Biochemist: The target is a bacterial pyruvate/ketoisovalerate oxidoreductase catalytic domain-containing protein.

Target sequence: MGRTEILIGGVGGQGVVLSGILLGTAASLYDGKQAVQTQSYSSELRGGSARAAVIISEERVTDPEVRRPDILILMAEDAVGRYLHKIKPRGLLAIDADLVKGVSEGDYEILSIPATSIADKEMNNIIVANLIILGALIKKTKLLSVESMEKAIETSVPKKAITLNLNAFRRGLEIIS

Starting binder: MSEREREQEEILRELIRLAYKRFRRLERDSDGSDLITVVVSYYDPDTGNVIIVTLRNDDDDDD

In silico complex, binder last:
Amino acid sequence: MGRTEILIGGVGGQGVVLSGILLGTAASLYDGKQAVQTQSYSSELRGGSARAAVIISEERVTDPEVRRPDILILMAEDAVGRYLHKIKPRGLLAIDADLVKGVSEGDYEILSIPATSIADKEMNNIIVANLIILGALIKKTKLLSVESMEKAIETSVPKKAITLNLNAFRRGLEIIS
Amino acid sequence: MSEREREQEEILRELIRLAYKRFRRLERDSDGSDLITVVVSYYDPDTGNVIIVTLRNDDDDDD
């Protein structure tokens, strides 16, 4: 298992940056893998884009660029136009089904999760929809261990938010059988 | 300087180079207006140690 490239696209406030931090932290600190993570967001006042890019590798990373993501996570319709064309052939496209509607079948597998609805109805907090998607992604791909992801959550979110984010992540694991 | 210390210094220099390369590319693509963070991590399988390099643009302009 060599290198996995992950790109996450959305808008500010959707936990895109946190999602990248969780994946990179879990990989390097808790799962014994090499990682490069980057995050950037537009300085626009409202509705600005946010993205995170993560490389997870069994071996040293010599090229830090994410060019053709193996895994593309889209959390906003605006991100579809910006990033969908970058997905690697036969890659995995994970979407929040409540927020992203304009994706047809293509040379990629779609993991479609109603993460916003679940976060709203079951956890009364839409802000953790990103963790539901990450849970489903980890279960589907086994890219990183569940334990490593949970340790990353515990060390990366504010102490008072740990339980909520862990519950959301675990709910995502349950969606995928 | 021990051989292990020399190896760790070489790894750190490589991590800094990778972080800078990635940071410059992102900065170029954004015209320098985005808030950017790059984190490069190295897990040493022989020791279990992790070396981390973080670069980010700084909102606080130094005069």

Structural biologist: Every structure and every change in binding here is a prediction, not a measurement.

Biochemist: What do the binder edits p.Thr37Gln and p.Val50Thr do?

Structural biologist: They are expected to hurt. Gln37, on the binder's first strand, keeps its backbone hydrogen bond to target Gln39 but loses the packing. Thr50, on the second strand, still rests against target Ser28 and Leu29 and adds a hydrogen bond to Ser28's backbone. The starting binder remains the parent sequence.

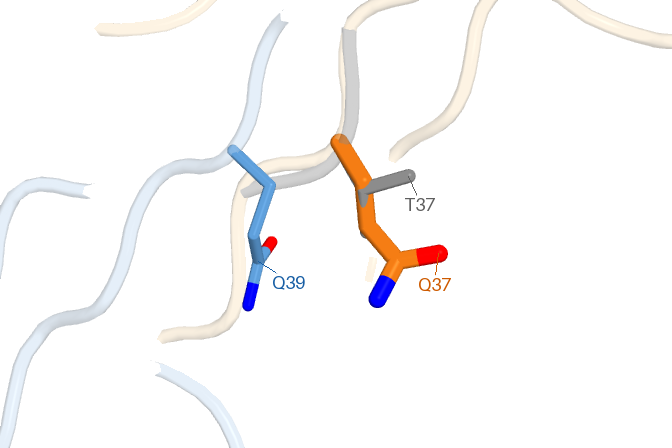
Binder edit p.Thr37Gln beside target Gln39, with the old side chain gray, the new one orange and target residues blue. Throughout, dashed lines are the polar contacts of just the one model drawn; the text counts only contacts that most of the models share.

Biochemist: How about p.Leu18Phe, p.Leu35Glu and p.Ser41Trp?

Structural biologist: Predicted affinity falls. Trp41 spreads across the target's helix from Ile21 to Ser28 and its neighbouring strand, while Glu35 keeps the backbone bond to target Tyr41. But the binder shifts, and Phe18, in its helix, loses leucine's hold on target Thr62 and Pro64.

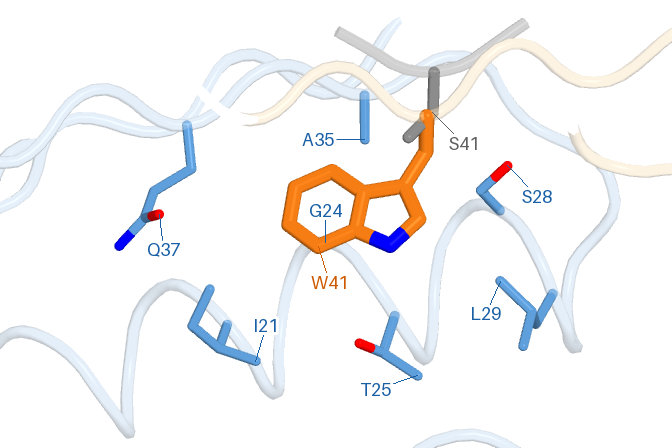
Edit p.Ser41Trp among target Ile21, Gly24, Thr25, Ser28, Ala35 and Gln37.

Biochemist: And p.Ser33Tyr, p.Val38Leu and p.Tyr43Leu?

Structural biologist: That variant is far less likely to bind, by the model, which cannot place it reliably. Previously, loop residue Ser33 grazed target Ser43, Val38 met target Thr38, and Tyr43 contacted target Gly32 and Gln34. No single edit can be blamed.

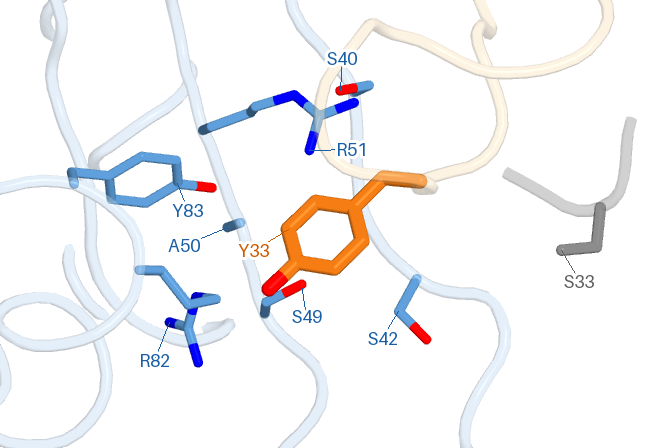
Edit p.Ser33Tyr laid onto the parent's pose, near target Ser40, Ser42, Arg51 and Arg82.

Biochemist: What follows from p.Leu18Asn with p.Val39Thr?

Structural biologist: The pair is expected to hurt. Thr39 preserves valine's contacts with target Gln37, but Asn18 lets go of target Thr62 and Pro64, and the binder moves. A polar amide probably suits that patch less than a hydrophobic side chain.

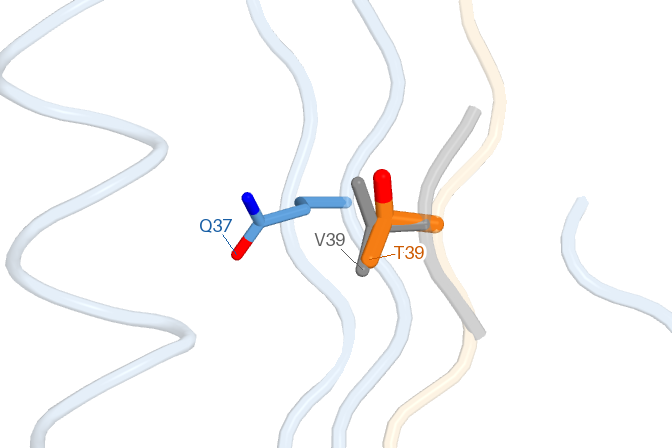
Edit p.Val39Thr beside target Gln37.

Biochemist: Take p.Ser33His, p.Asp34Phe and p.Ile36His.

Structural biologist: Predicted affinity falls sharply. His33 gains contacts around target Ser40, Ser49 and Arg82, but the strand pairing slips: Phe34 replaces Leu35 as backbone partner of target Tyr41, and His36 pairs with target Gln39. The new contacts apparently cannot compensate for the altered register.

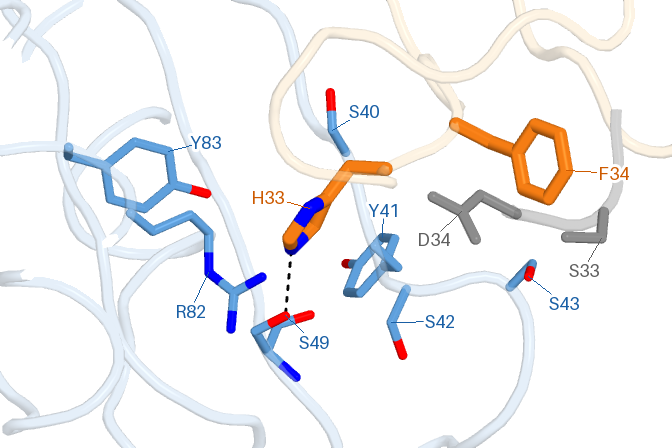
Edits p.Ser33His and p.Asp34Phe near target Tyr41, Ser43, Ser49 and Arg82, with the old binder laid onto the new pose.

Biochemist: What about p.Leu18Phe, p.Arg22Thr and p.Ser41Trp?

Structural biologist: These are expected to help, and the variant becomes the parent sequence. Trp41 keeps serine's backbone bond to target Ala35 and lays its broad ring against target Ile21, Gly24, Thr25 and Ser28. Phe18 extends leucine's packing to target Val36 and Val61. Thr22 touches target Pro64, giving up arginine's salt bridge to Glu65, while binder Glu14 gains one with target Arg60. Phe18 and Trp41 fared worse alongside Glu35 and Arg22, so context seems to matter.

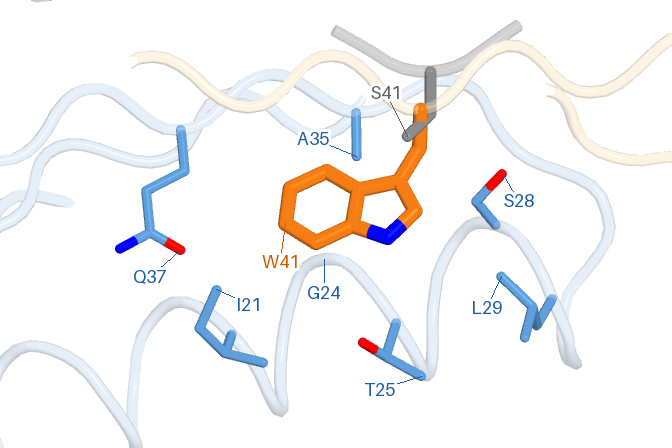
Edit p.Ser41Trp against target Ile21, Gly24, Thr25, Ser28, Ala35 and Gln37.

Biochemist: On that parent, what of p.Phe23Tyr, p.Val50Thr and p.Asp58Gly?

Structural biologist: Predicted affinity holds about level, so the parent stays. Binder positions 23 and 58 make no lasting target contact either way. Thr50 trades packing on target Ser28 for hydrogen bonds to it and still touches Leu29, perhaps an even exchange.

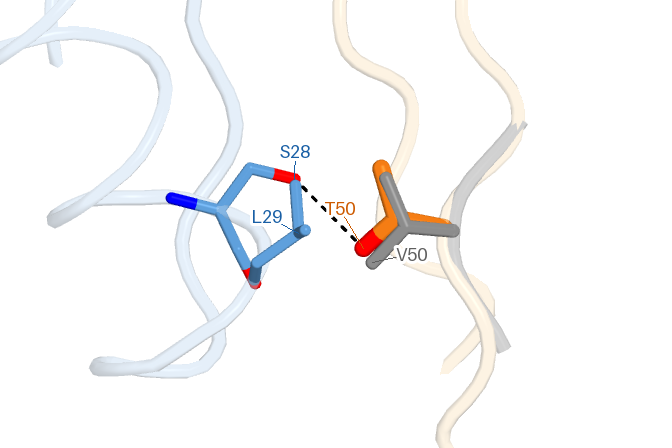
Edit p.Val50Thr beside target Ser28 and Leu29.

Biochemist: And p.Ile36Asn with p.Trp41Leu?

Structural biologist: The model makes this variant less likely to bind. Asn36 hydrogen-bonds to target Ser40, which isoleucine only brushed. Leu41 still meets target Gly24, Ser28 and Ala35 but loses Ile21, Thr25, Val36 and Gln37, suggesting that leucine is too small for this surface.

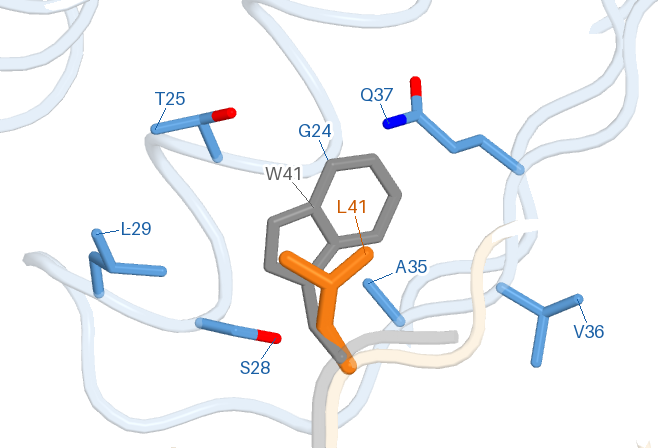
Edit p.Trp41Leu near target Gly24, Thr25, Ser28 and Ala35.

Biochemist: How do p.Thr22Val, p.Thr37Leu and p.Val39Tyr fare?

Structural biologist: They are expected to hurt badly. Yet Val22 still meets target Pro64, Leu37 keeps its contacts with target Gln39, and Tyr39 retains its backbone bond while reaching target Ile21. The contacts do not explain the loss.

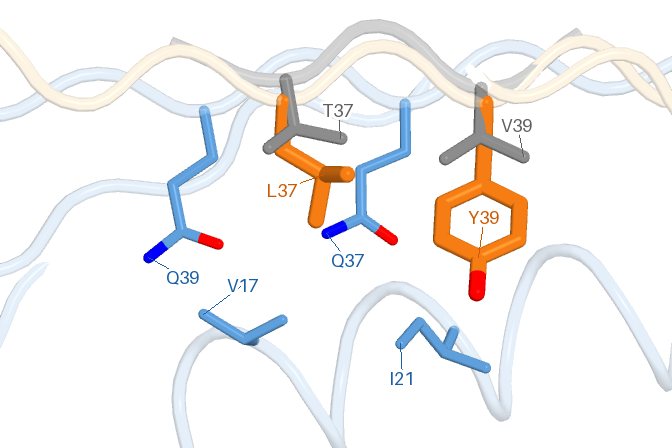
Edits p.Val39Tyr and p.Thr37Leu near target Val17, Ile21, Gln37 and Gln39.

Biochemist: Consider p.Leu35Thr and p.Val50His.

Structural biologist: Predicted affinity drops. Thr35 keeps both backbone bond and packing with target Tyr41. His50 stays on target Leu29 and swaps packing on Ser28 for a bond to its backbone. Both edits reduce hydrophobic character, which may be the cost.

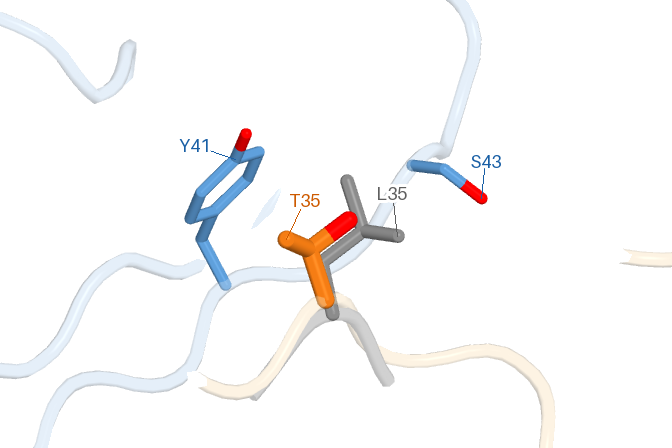
Edit p.Leu35Thr beside target Tyr41 and Ser43.

Biochemist: What happens with p.Ile36Val, p.Thr37Val and p.Val40Gln?

Structural biologist: Binding becomes much less likely, by the model, although the contacts hardly change. Val36 skims the target, Val37 holds target Gln39, and Gln40 rests on target Val36. Putting an amide against that hydrophobic residue could be costly, but this is only a guess.

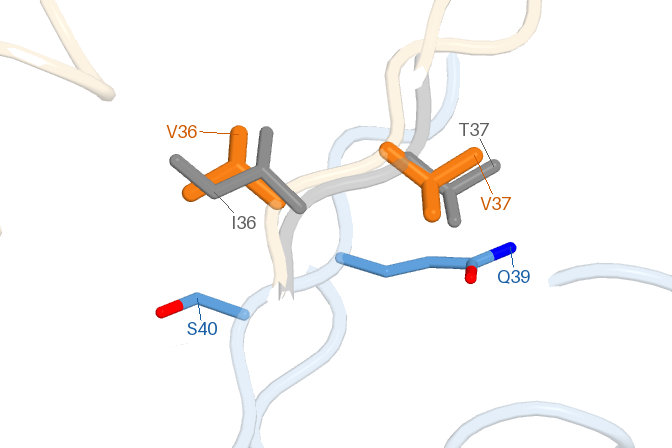
Edits p.Thr37Val and p.Ile36Val near target Gln39 and Ser40.

Biochemist: And p.Trp41Glu with p.Val50Leu?

Structural biologist: Predicted affinity falls steeply. Glu41 hydrogen-bonds to target Gln37 but abandons Ile21, Gly24, Thr25 and Val36, while Leu50 keeps target Leu29 and loses Ser28. A charged side chain is probably a poor substitute for the ring covering that helix.

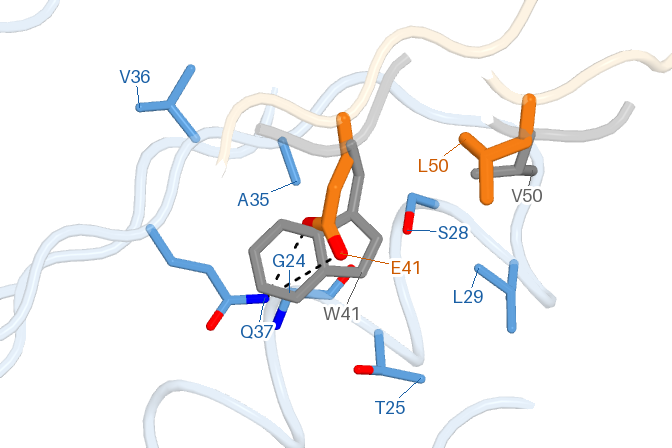
Edits p.Trp41Glu and p.Val50Leu near target Thr25, Ser28, Leu29 and Gln37.

Biochemist: What about p.Thr37Tyr, p.Val38Tyr and p.Val39Tyr?

Structural biologist: These are expected to hurt severely, and no dependable complex emerges. In the parent, this stretch pairs with the backbone of target Gln37 and Gln39. Consecutive bulky rings may crowd that pairing.

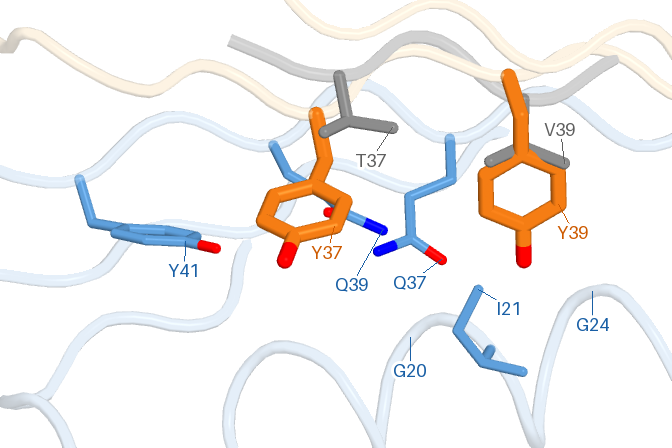
Edits p.Val39Tyr and p.Thr37Tyr laid onto the parent's pose, near target Ile21, Gln37, Gln39 and Tyr41.

Biochemist: How do p.Thr37Gln and p.Val50Thr behave in the current parent?

Structural biologist: Predicted affinity is essentially unchanged, and neither is kept. Gln37 now retains packing on target Gln39 along with the backbone bond, and Thr50 hydrogen-bonds to target Ser28. The retained packing may be why a pair that set back the starting binder is tolerated here.

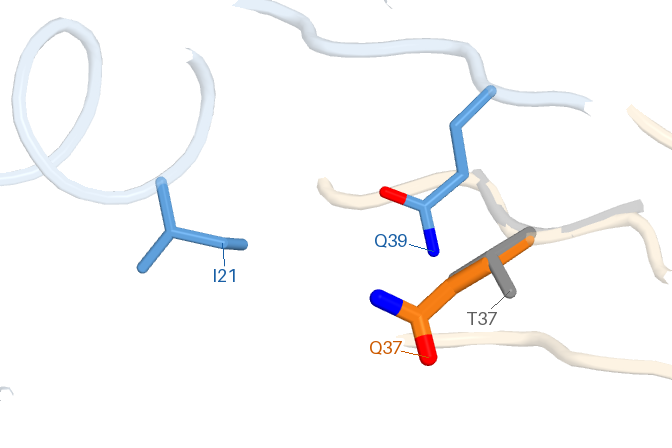
Edit p.Thr37Gln near target Ile21 and Gln39.

Biochemist: Take p.Leu35Ile and p.Trp41Val.

Structural biologist: By the model, this variant is far less likely to bind. The strand slides: Ile35 pairs with target Ser43 instead of Tyr41, and Val41 with target Gln37 instead of Ala35. Binder Phe18 also leaves target Val36, Val61 and Thr62. Tryptophan may help fix the register, though Leu41 and Glu41 held it without the ring.

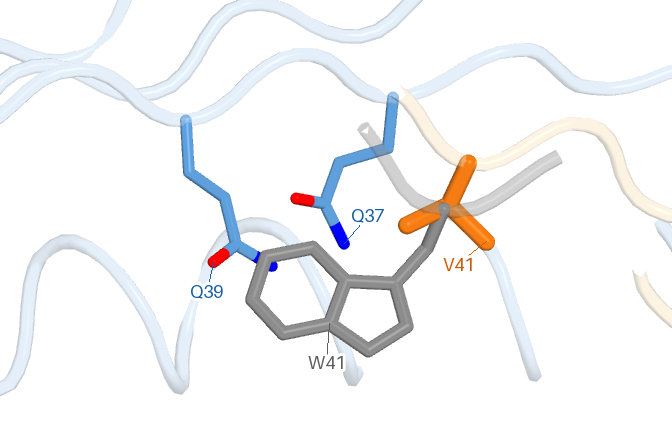
Edit p.Trp41Val near target Gln37 and Gln39, with the old binder laid onto the new pose.

Biochemist: What do p.Glu14Trp, p.Tyr42Leu and p.Val50Met give?

Structural biologist: A large fall in predicted affinity, with no trustworthy placement. They alter the salt bridge to target Arg60, the packing on target Gln34 and the contact with target Ser28 and Leu29 all at once, so the cause cannot be singled out.

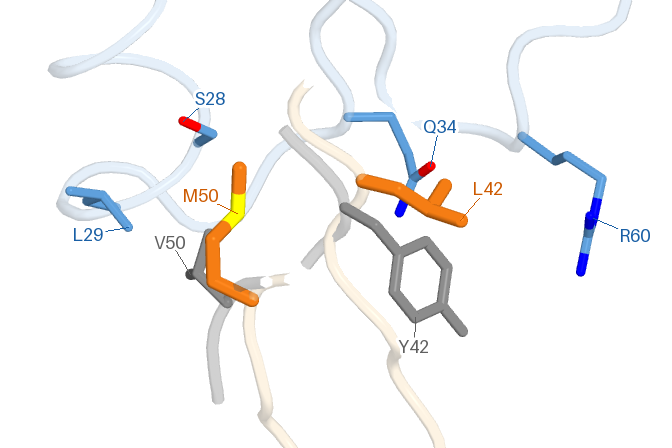
Edits p.Val50Met and p.Tyr42Leu near target Ser28, Leu29, Gln34 and Arg60.

Biochemist: And p.Asp29Arg with p.Thr37Gln?

Structural biologist: They are expected to make little difference, so the parent stands. Arg29, in the binder's helix, forms a salt bridge with target Glu65 where aspartate had no stable contact. Gln37 keeps threonine's contacts with target Gln39. Exposed salt bridges often add little because water competes for the charges.

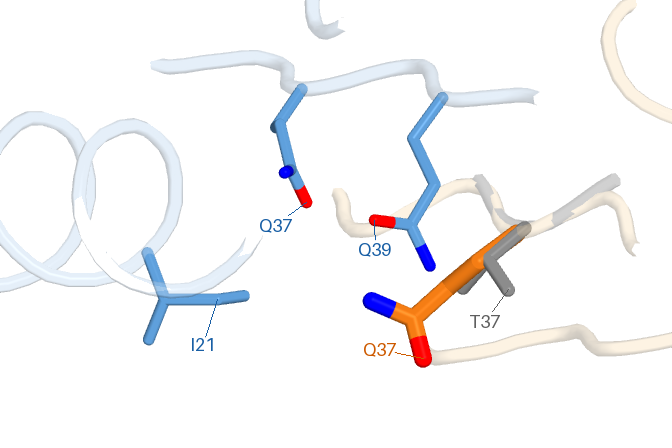
Edit p.Thr37Gln near target Ile21, Gln37 and Gln39.

Biochemist: What about p.Ile16Thr and p.Gly32Pro?

Structural biologist: Predicted affinity rises, and both join the parent sequence. Neither position holds a steady target contact before or after, though binder Ile36 now packs against target Ser40. Proline might stiffen the loop leading into the pairing strand, but the contacts offer little explanation, and Thr16 could contribute too.

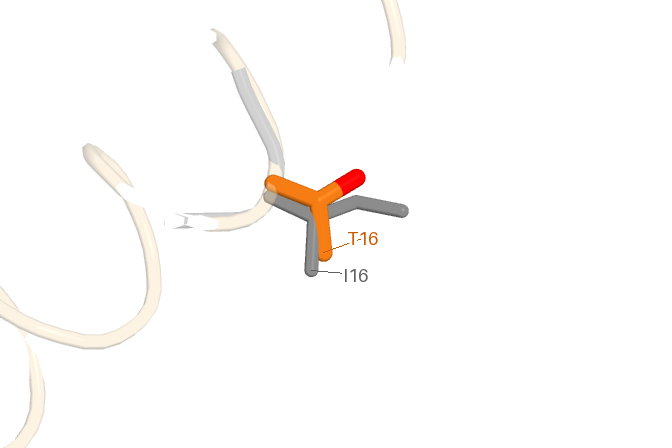
Edit p.Ile16Thr, with no target residue close enough to be drawn.

Biochemist: Which design is best overall?

Structural biologist: That one, carrying p.Ile16Thr, p.Leu18Phe, p.Arg22Thr, p.Gly32Pro and p.Ser41Trp. Its predicted affinity is far above the starting binder's, and its interface is modelled with confidence.

Final binder: MSEREREQEEILRELTRFAYKTFRRLERDSDPSDLITVVVWYYDPDTGNVIIVTLRNDDDDDD

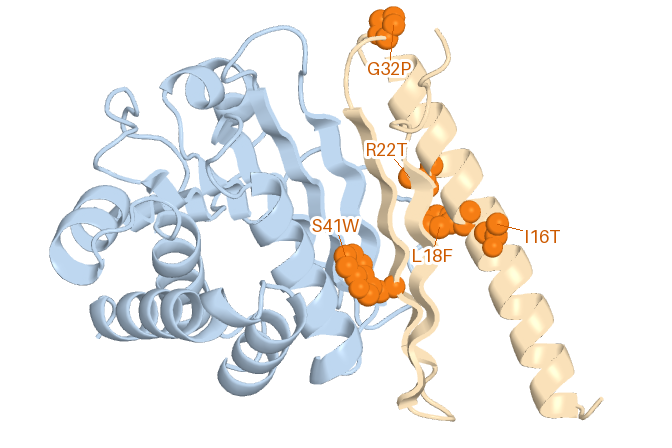
The whole final complex, with the target pale blue, the binder pale orange and side chains that differ from the start as orange spheres.

Biochemist: So what does this target want from a binder?

Structural biologist: The predictions favor a strand whose positions 35, 37, 39 and 41 pair with target Tyr41, Gln39, Gln37 and Ala35, respectively. They favor tryptophan at binder position 41, covering the target helix from Ile21 to Ser28, and phenylalanine at 18, against target Val36, Val61, Thr62 and Pro64, in the company of Thr22 and Leu35.

Around these, the best design keeps compact valines at 38 to 40, tyrosines at 42 and 43 by target Gln34, Glu14 opposite target Arg60, and Pro32 in the loop. Binder position 37 takes threonine or glutamine, and 50 valine or threonine, once the aromatic anchors are present.

The predictions disfavor variants that shift the strand register, shrink or charge position 41, put polar side chains at 18, 35 or 40, or crowd the strand's middle with rings. Since the edits came in groups, these preferences are inferences from combinations.